# Nanobody recognition of a Subdoligranulum restriction endonuclease

The target is a restriction endonuclease from Subdoligranulum sp. APC924/74, possibly a single domain of it.

Target sequence: MQNKLAAVDAMDGHEFEYFCAELLKENGFVNVEVTQASGDFGVDVLAEKDGVTYAVQCKCYSDKVGNHAVQEATSGAQYYHRMVAVVLTNSTFTPAAIETAQKTNVLLWDREKLKEMMA

Starting nanobody, numbered sequentially along the chain: QVQLQESGGGLVQPGGSLRLSCAASGSTSSIAIMGWYRQVPGKERELVATIFNDGRTHFADSARGRFTISRGNAKNTVYLQMNNLKPEDTAVYYCWSLRIFYDLDGTWGQGTQVTVSS

In silico complex, binder last:
Amino acid sequence: MQNKLAAVDAMDGHEFEYFCAELLKENGFVNVEVTQASGDFGVDVLAEKDGVTYAVQCKCYSDKVGNHAVQEATSGAQYYHRMVAVVLTNSTFTPAAIETAQKTNVLLWDREKLKEMMA
Amino acid sequence: QVQLQESGGGLVQPGGSLRLSCAASGSTSSIAIMGWYRQVPGKERELVATIFNDGRTHFADSARGRFTISRGNAKNTVYLQMNNLKPEDTAVYYCWSLRIFYDLDGTWGQGTQVTVSS
Repeated sequence: MQNKLAAVDAMDGHEFEYFCAELLKENGFVNVEVTQASGDFGVDVLAEKDGVTYAVQCKCYSDKVGNHAVQEATSGAQYYHRMVAVVLTNSTFTPAAIETAQKTNVLLWDREKLKEMMA
Repeated sequence: QVQLQESGGGLVQPGGSLRLSCAASGSTSSIAIMGWYRQVPGKERELVATIFNDGRTHFADSARGRFTISRGNAKNTVYLQMNNLKPEDTAVYYCWSLRIFYDLDGTWGQGTQVTVSS
């Protein structure tokens, strides 16, 4: 597990987006699609599971992920007409990000969740 | 963790109504979405309706216009009001919840049987 995580931590954002897309497929998500890499619309991966549609913002950071990523995920979910906004990271979230996510119903998949998906 | 308990299922004639209830207990403050699935034996579970903490709702085509979903005062209870029921609505109905930080599949109740028959 630690060698796999070290490889993930070394990814750039583009590599991480495609890694997350494959990881979602391995975890039973369907209709998985990497969005245009321009970053204009706040989410990187679209997916579906059990009839629920997801818009996923992927952040590969060494530092904690802030509430700006949560705001981007919310906007991207609206743009792509997705039911659920998600921020998926190899890291953890700031208290501000957690508070924002709770108020805006954004799912936060942190490093522990990523490890769970990779198992 | 979250536990979900459904109630309100039963036998009803075509055209009738039922109200399903789902009570959540445990770590409920982190729940972002609650909803209902249904399953006919030998078939996959089918999404029926969802409701978010902020009141947003989503309905499957088969439920739209006949079913409504709502949340109780404490936001730990979700109701599915099913009107104009048809024999094809016969299924086990499962409450489902999804938390912000927890597993991808969410949490499922044990199910409650709805039977629509004359």

The structures and effects described here are computed predictions, and none has been tested by experiment.

## 1. T50I and L104I

The predicted verdict on T50I with L104I is an improvement over the starting design. In the binder's CDR2, T50 rests against target M83, which I50 only grazes. In CDR3, I104 keeps the leucine's contacts with target F29, W109, K113 and M117, a largely hydrophobic patch, but gives up N27. Binder F52 also gains contact with target N105. The contacts do not clearly explain the gain, and neither mutation is tested alone. Both are carried forward.

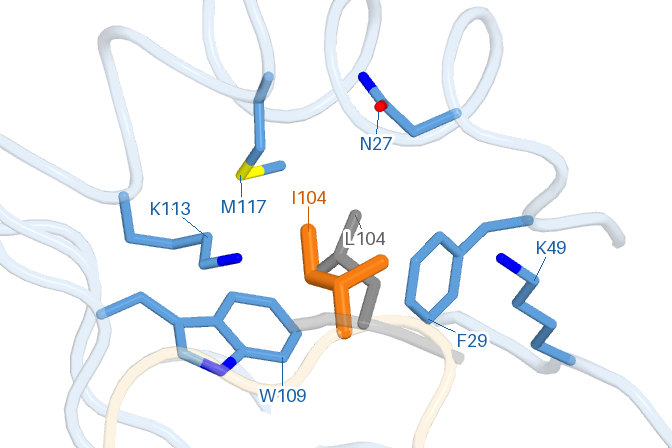
L104I beside target F29, W109, K113 and M117, with the old side chain gray, the new one orange and target residues blue. Dashes in these pictures mark polar contacts in a single prediction; the description keeps to bonds found in a majority of the models.

## 2. I50F and I104T

Against the best design so far, the modelled binding outcome for I50F with I104T is a wash. The larger F50 lies against target V52 and M83. Binder T104 loses target M117 but hydrogen-bonds to K113 while still meeting F29 and W109. The new contacts may offset the lost hydrophobic surface, or both mutations may matter little. Neither is kept.

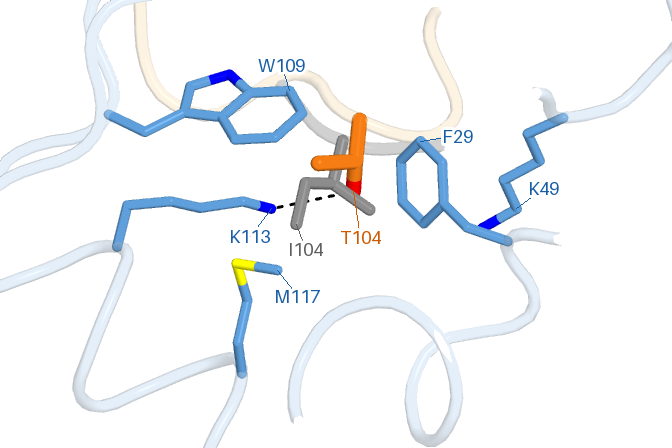
I104T with target F29, W109, K113 and M117.

## 3. F101P and Y102V

Predicted affinity after F101P and Y102V falls below that of the best design so far. In CDR3, P101 loses the phenylalanine's contact with target I98, while V102 preserves a backbone hydrogen bond to target K113. The main-chain bond to target L108 shifts from binder I100 to P101, and I100 leaves target Q102. Proline's constrained backbone may alter how the loop meets the target strand, although the valine could also contribute. The mutant is set aside.

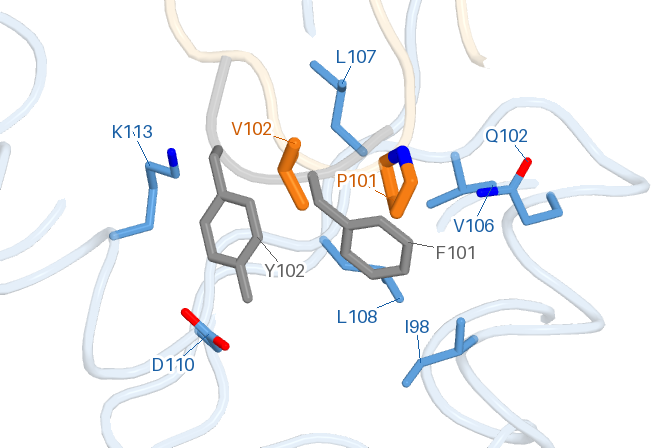
F101P and Y102V with target I98, L108, D110 and K113.

## 4. D105Y

D105Y is expected to make the nanobody a stronger binder. The CDR3 aspartate forms a salt bridge with target K49, whereas tyrosine lies against that lysine and hydrogen-bonds to target N27. Nearby, binder I104 gains target E116, and binder I100 loses its packing against target L108. An exposed salt bridge can be worth little because water competes for both charges, so a ring with a polar tip may be the better partner here. D105Y joins the best design so far.

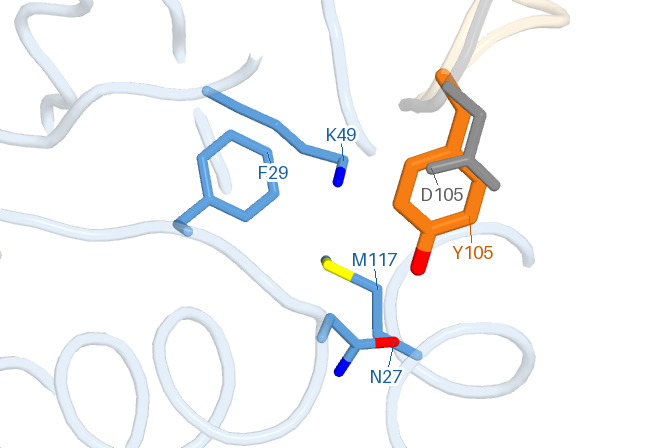
D105Y with target N27, F29, K49 and M117.

## 5. D103A

The computed reading of D103A is a large loss in affinity. In CDR3, D103 hydrogen-bonds through its backbone to target W109, but alanine only skims W109 and K113. Binder R56 also loses its bond to the backbone of target M83, and binder I104 parts from target E116. Since alanine has the same backbone atoms, the aspartate side chain probably helps hold the loop in a shape that permits the bond. D103 stays.

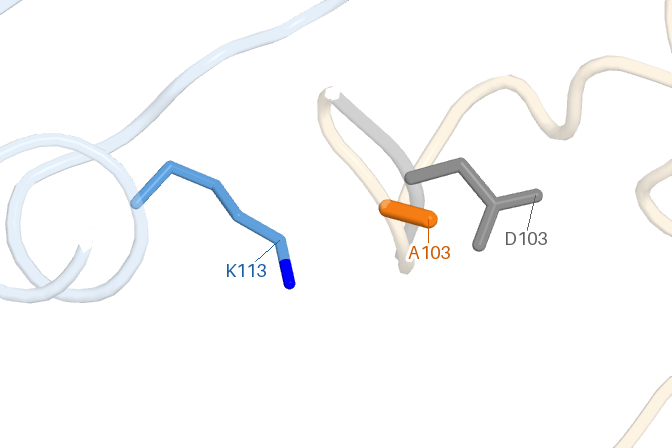
D103A beside target K113.

## 6. Y105L

In summary, Y105L is a predicted setback. Leucine still lies against target K49 but cannot offer the side-chain hydrogen bond to target N27. Binder I100 regains its packing with target L108, while binder I104 loses target E116. This single mutation suggests that nonpolar contact with the lysine is only part of the tyrosine's contribution, with its reach and hydroxyl supplying more. Y105 is retained.

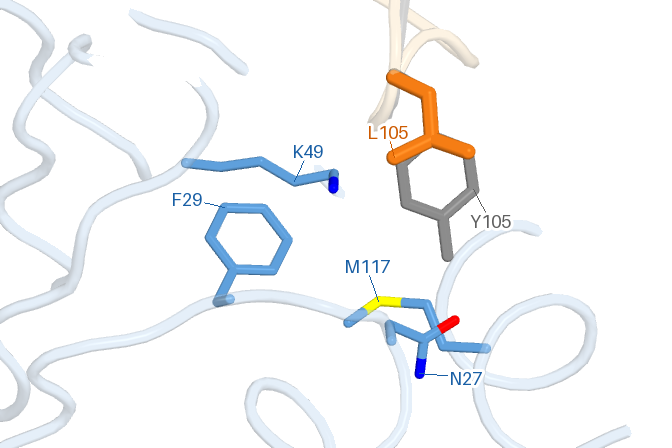
Y105L with target N27, F29, K49 and M117.

## 7. N53Y and Y105I

For N53Y with Y105I, the predicted binding outcome is a large loss relative to the best design so far. Position 53 in CDR2 only brushes target N105 with either side chain. Binder I105 loses the bond to target N27 and scarcely reaches K49, and the bond from binder R56 to target M83 disappears. This fits a preference for tyrosine at 105, but the share due to N53Y cannot be separated. Both mutations are discarded.

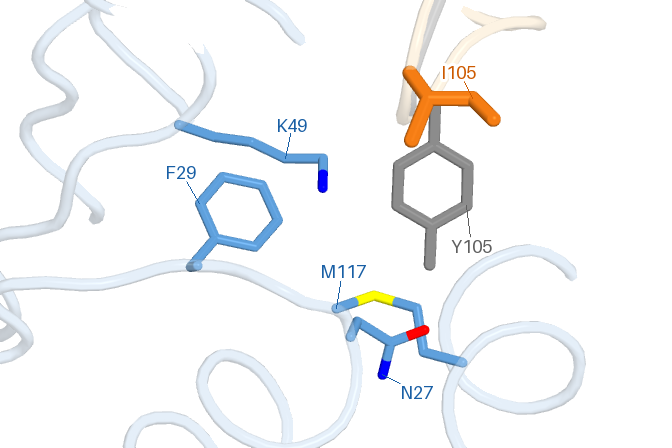
Y105I with target N27, F29, K49 and M117.

## 8. R99S and I100S

R99S and I100S leave the nanobody a weaker binder in the model. CDR3 position 99 is marginally in touch with target L107 before and after. Binder I100, however, sits against target A101 and Q102 and pairs its backbone with L108, whereas S100 makes only glancing contact with target V106, L107 and L108. Binder A32 also loses target N105. The isoleucine is plausibly the greater loss, since beta-branched residues favor the extended backbone used in strand pairing, but this mutant does not isolate it. Neither mutation is adopted.

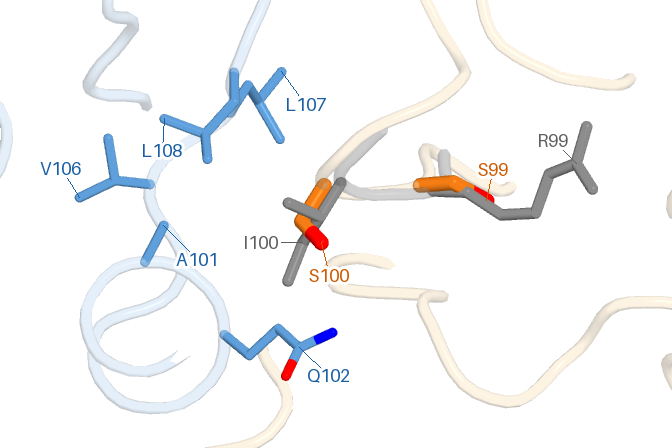
R99S and I100S with target A101, Q102, L107 and L108.

## 9. D54L

Computed affinity after D54L stands far below that of the best design so far. The CDR2 aspartate hardly meets target N105, while leucine presses against both K103 and N105, and binder A32 loses its own contact with N105. Added contact is therefore no guarantee of benefit. One possible reason is that leucine puts a nonpolar group against polar side chains while removing a negative charge near a lysine. D54 remains.

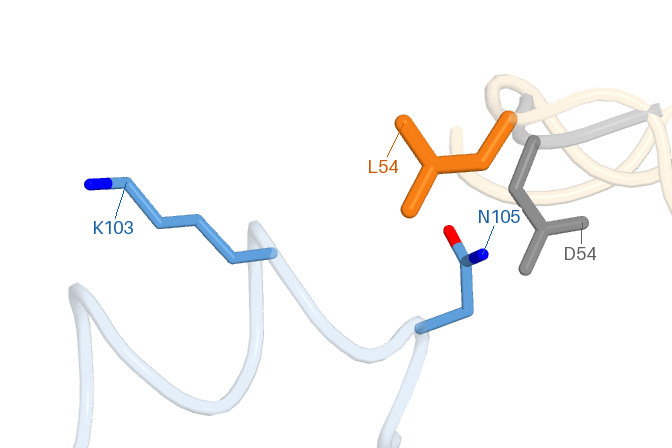
D54L with target K103 and N105.

## 10. Y102R

Y102R reads as a large gain in predicted affinity. In the best design so far, this CDR3 tyrosine only grazes target K113. Arginine forms a salt bridge with target D110 and lies along D110, E112 and K113, while its backbone hydrogen-bonds to K113 and to the main chain of L108. Binder F101 moves from target I98 to D110, binder W96 gains target V52, and binder I100 gains target N105. A long, positively charged side chain appears to suit this acidic spot and may seat the surrounding loop better. Y102R is carried forward.

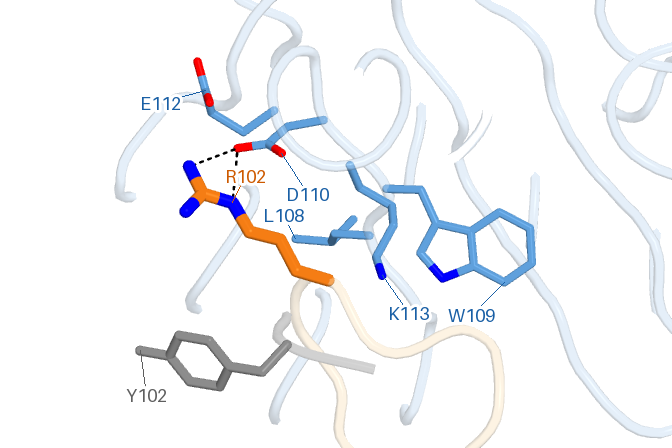
Y102R with target L108, D110, E112 and K113.

## 11. L98Y

The prediction for L98Y amounts to a severe setback. The CDR3 leucine makes a hydrophobic contact with L107 on a target strand. The tyrosine mutant cannot be placed reliably, so its contacts are unknown. A bulkier ring with a hydroxyl may not fit the space, but that remains an inference. L98 is kept.

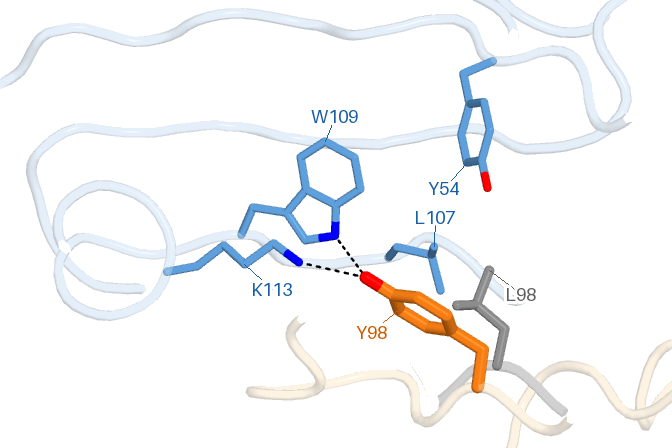
L98Y with target Y54, L107, W109 and K113.

## 12. S30Y and R102K

With the best design so far as the comparison, the modelled binding outcome for S30Y and R102K is a loss. In CDR1, Y30 reaches target Q102, where serine has no lasting contact. Binder K102 retains only a light touch on target K113, losing the arginine's backbone bonds and its salt bridge to target D110. Binder F101 leaves D110 too. Positive charge alone seems not to replace arginine's reach and broad guanidinium group, though S30Y may share responsibility. Neither mutation is kept.

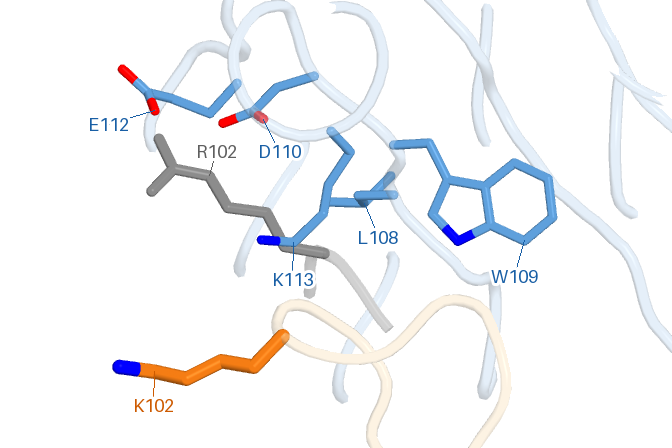
R102K with target L108, D110, E112 and K113.

## 13. I104T

Expected affinity after I104T, now made alone, is about level with that of the best design so far. Threonine keeps the contacts with target F29, W109, K113 and M117 and adds a hydrogen bond to K113, while binder R102 loses its backbone bond to that lysine. The exchange may roughly balance, and the patch seems to accept either beta-branched residue. I104 stays.

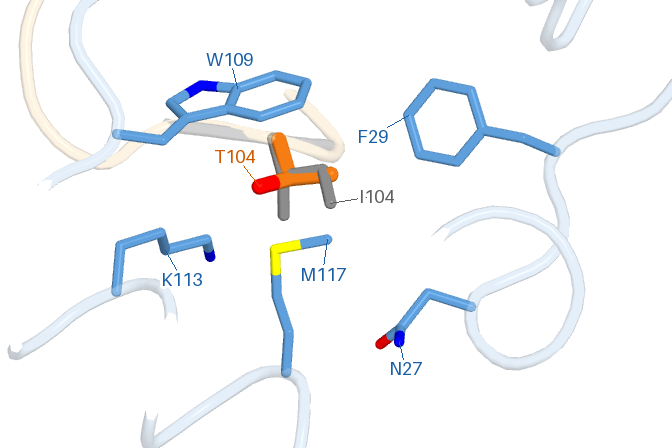
I104T with target N27, F29, W109, K113 and M117.

## 14. S30G and I100V

S30G and I100V are predicted to leave the nanobody about as good a binder. Position 30 in CDR1 has no stable target contact with either residue. Binder V100 loses target N105 but keeps A101, Q102 and L108, including the main-chain bond, and binder F101 regains target I98. Unlike serine, valine preserves isoleucine's nonpolar branching, which may be enough here. The best design so far is unchanged.

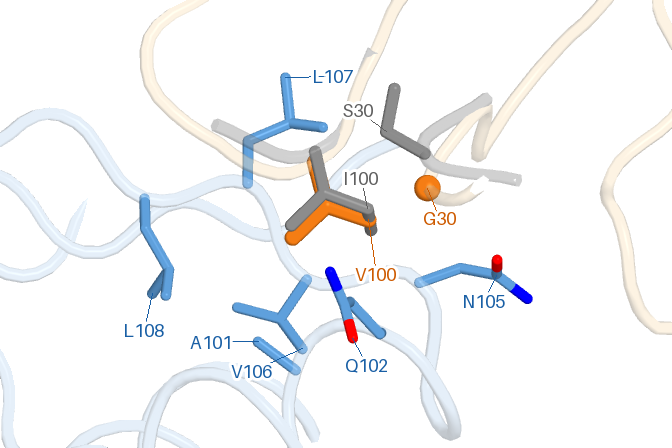
I100V and S30G with target A101, Q102, N105 and L108.

## 15. F52Y

The model's reading of F52Y is no real difference in affinity. In CDR2, phenylalanine rests on target V84, whereas tyrosine lies against target M83 and hydrogen-bonds to its backbone. The new bond may only repay the cost of taking the hydroxyl out of water and leaving V84. F52 is retained.

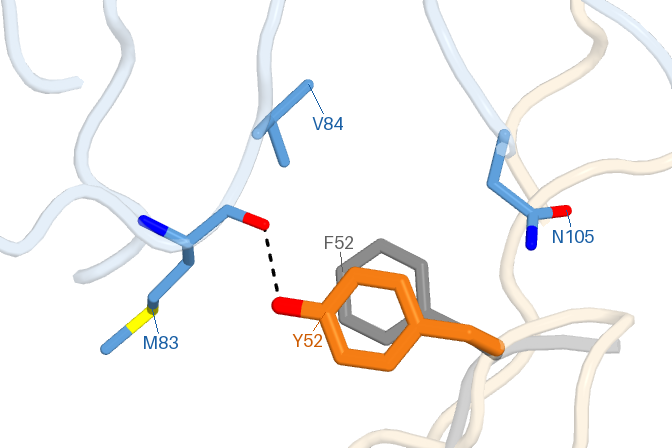
F52Y with target M83, V84 and N105.

## 16. R99L

In sum, R99L is a neutral change in predicted binding. Both side chains at this CDR3 position only brush target L107, and the lost contact between binder A32 and target N105 carries no evident cost. The arginine's charge appears dispensable, which supports, without proving, a larger role for I100S in mutant 8. R99L is not adopted.

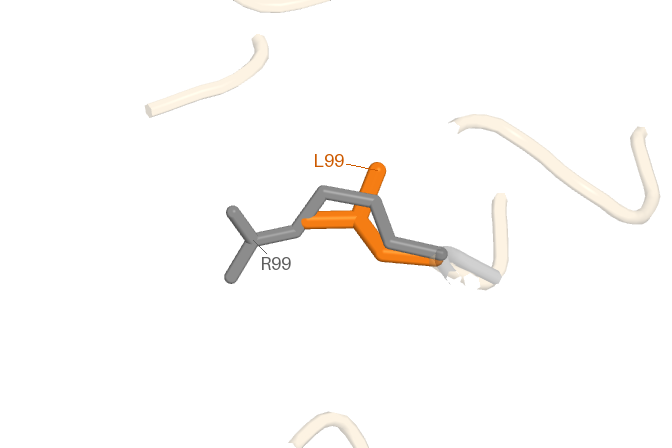
R99L, with no target residue near enough to be drawn.

## The resulting design

The best design overall is mutant 10, which carries T50I, Y102R, L104I and D105Y. It is predicted to bind far better than the starting nanobody, and its interface is modelled with confidence.

Final sequence: QVQLQESGGGLVQPGGSLRLSCAASGSTSSIAIMGWYRQVPGKERELVAIIFNDGRTHFADSARGRFTISRGNAKNTVYLQMNNLKPEDTAVYYCWSLRIFRDIYGTWGQGTQVTVSS

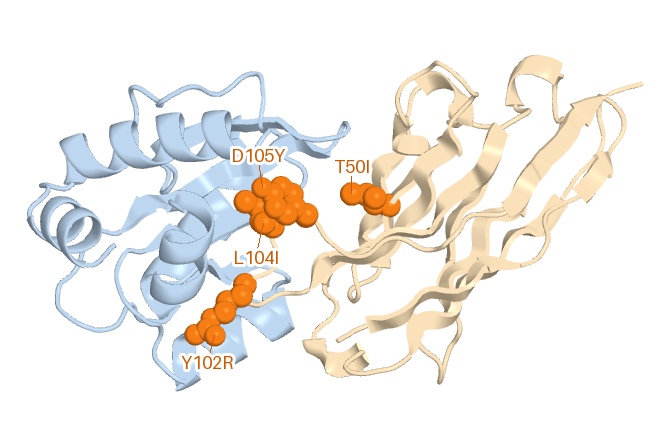
The whole final complex, with the target pale blue, the binder pale orange and the side chains that differ from the start as orange spheres.

## What this target wants from a binder

The predictions favor an interface carried by CDR3, with the backbones of binder residues 100, 102 and 103 hydrogen-bonded to target L108 and W109. The clearest side-chain preferences in the binder are arginine at 102, facing target D110 and E112, and tyrosine at 105, spanning target K49 and N27. They also favor leucine at binder position 98, isoleucine or valine at 100, aspartate at 103, and isoleucine or threonine at 104 against target F29, W109 and M117.

Outside CDR3, binder Y37 bonds to target D50, binder I33, F52 and H58 cover target M83 and V84, and binder A32 and N53 meet target N105. Binder position 52 accepts phenylalanine or tyrosine, and 99 accepts arginine or leucine.

The predictions disfavor leucine at binder position 54, tyrosine at 98, alanine at 103 and an aliphatic replacement for Y105. Serine at 100, proline at 101, and valine or lysine at 102 are also suspect, as is tyrosine at 30 or 53, although each appears only in a double mutant.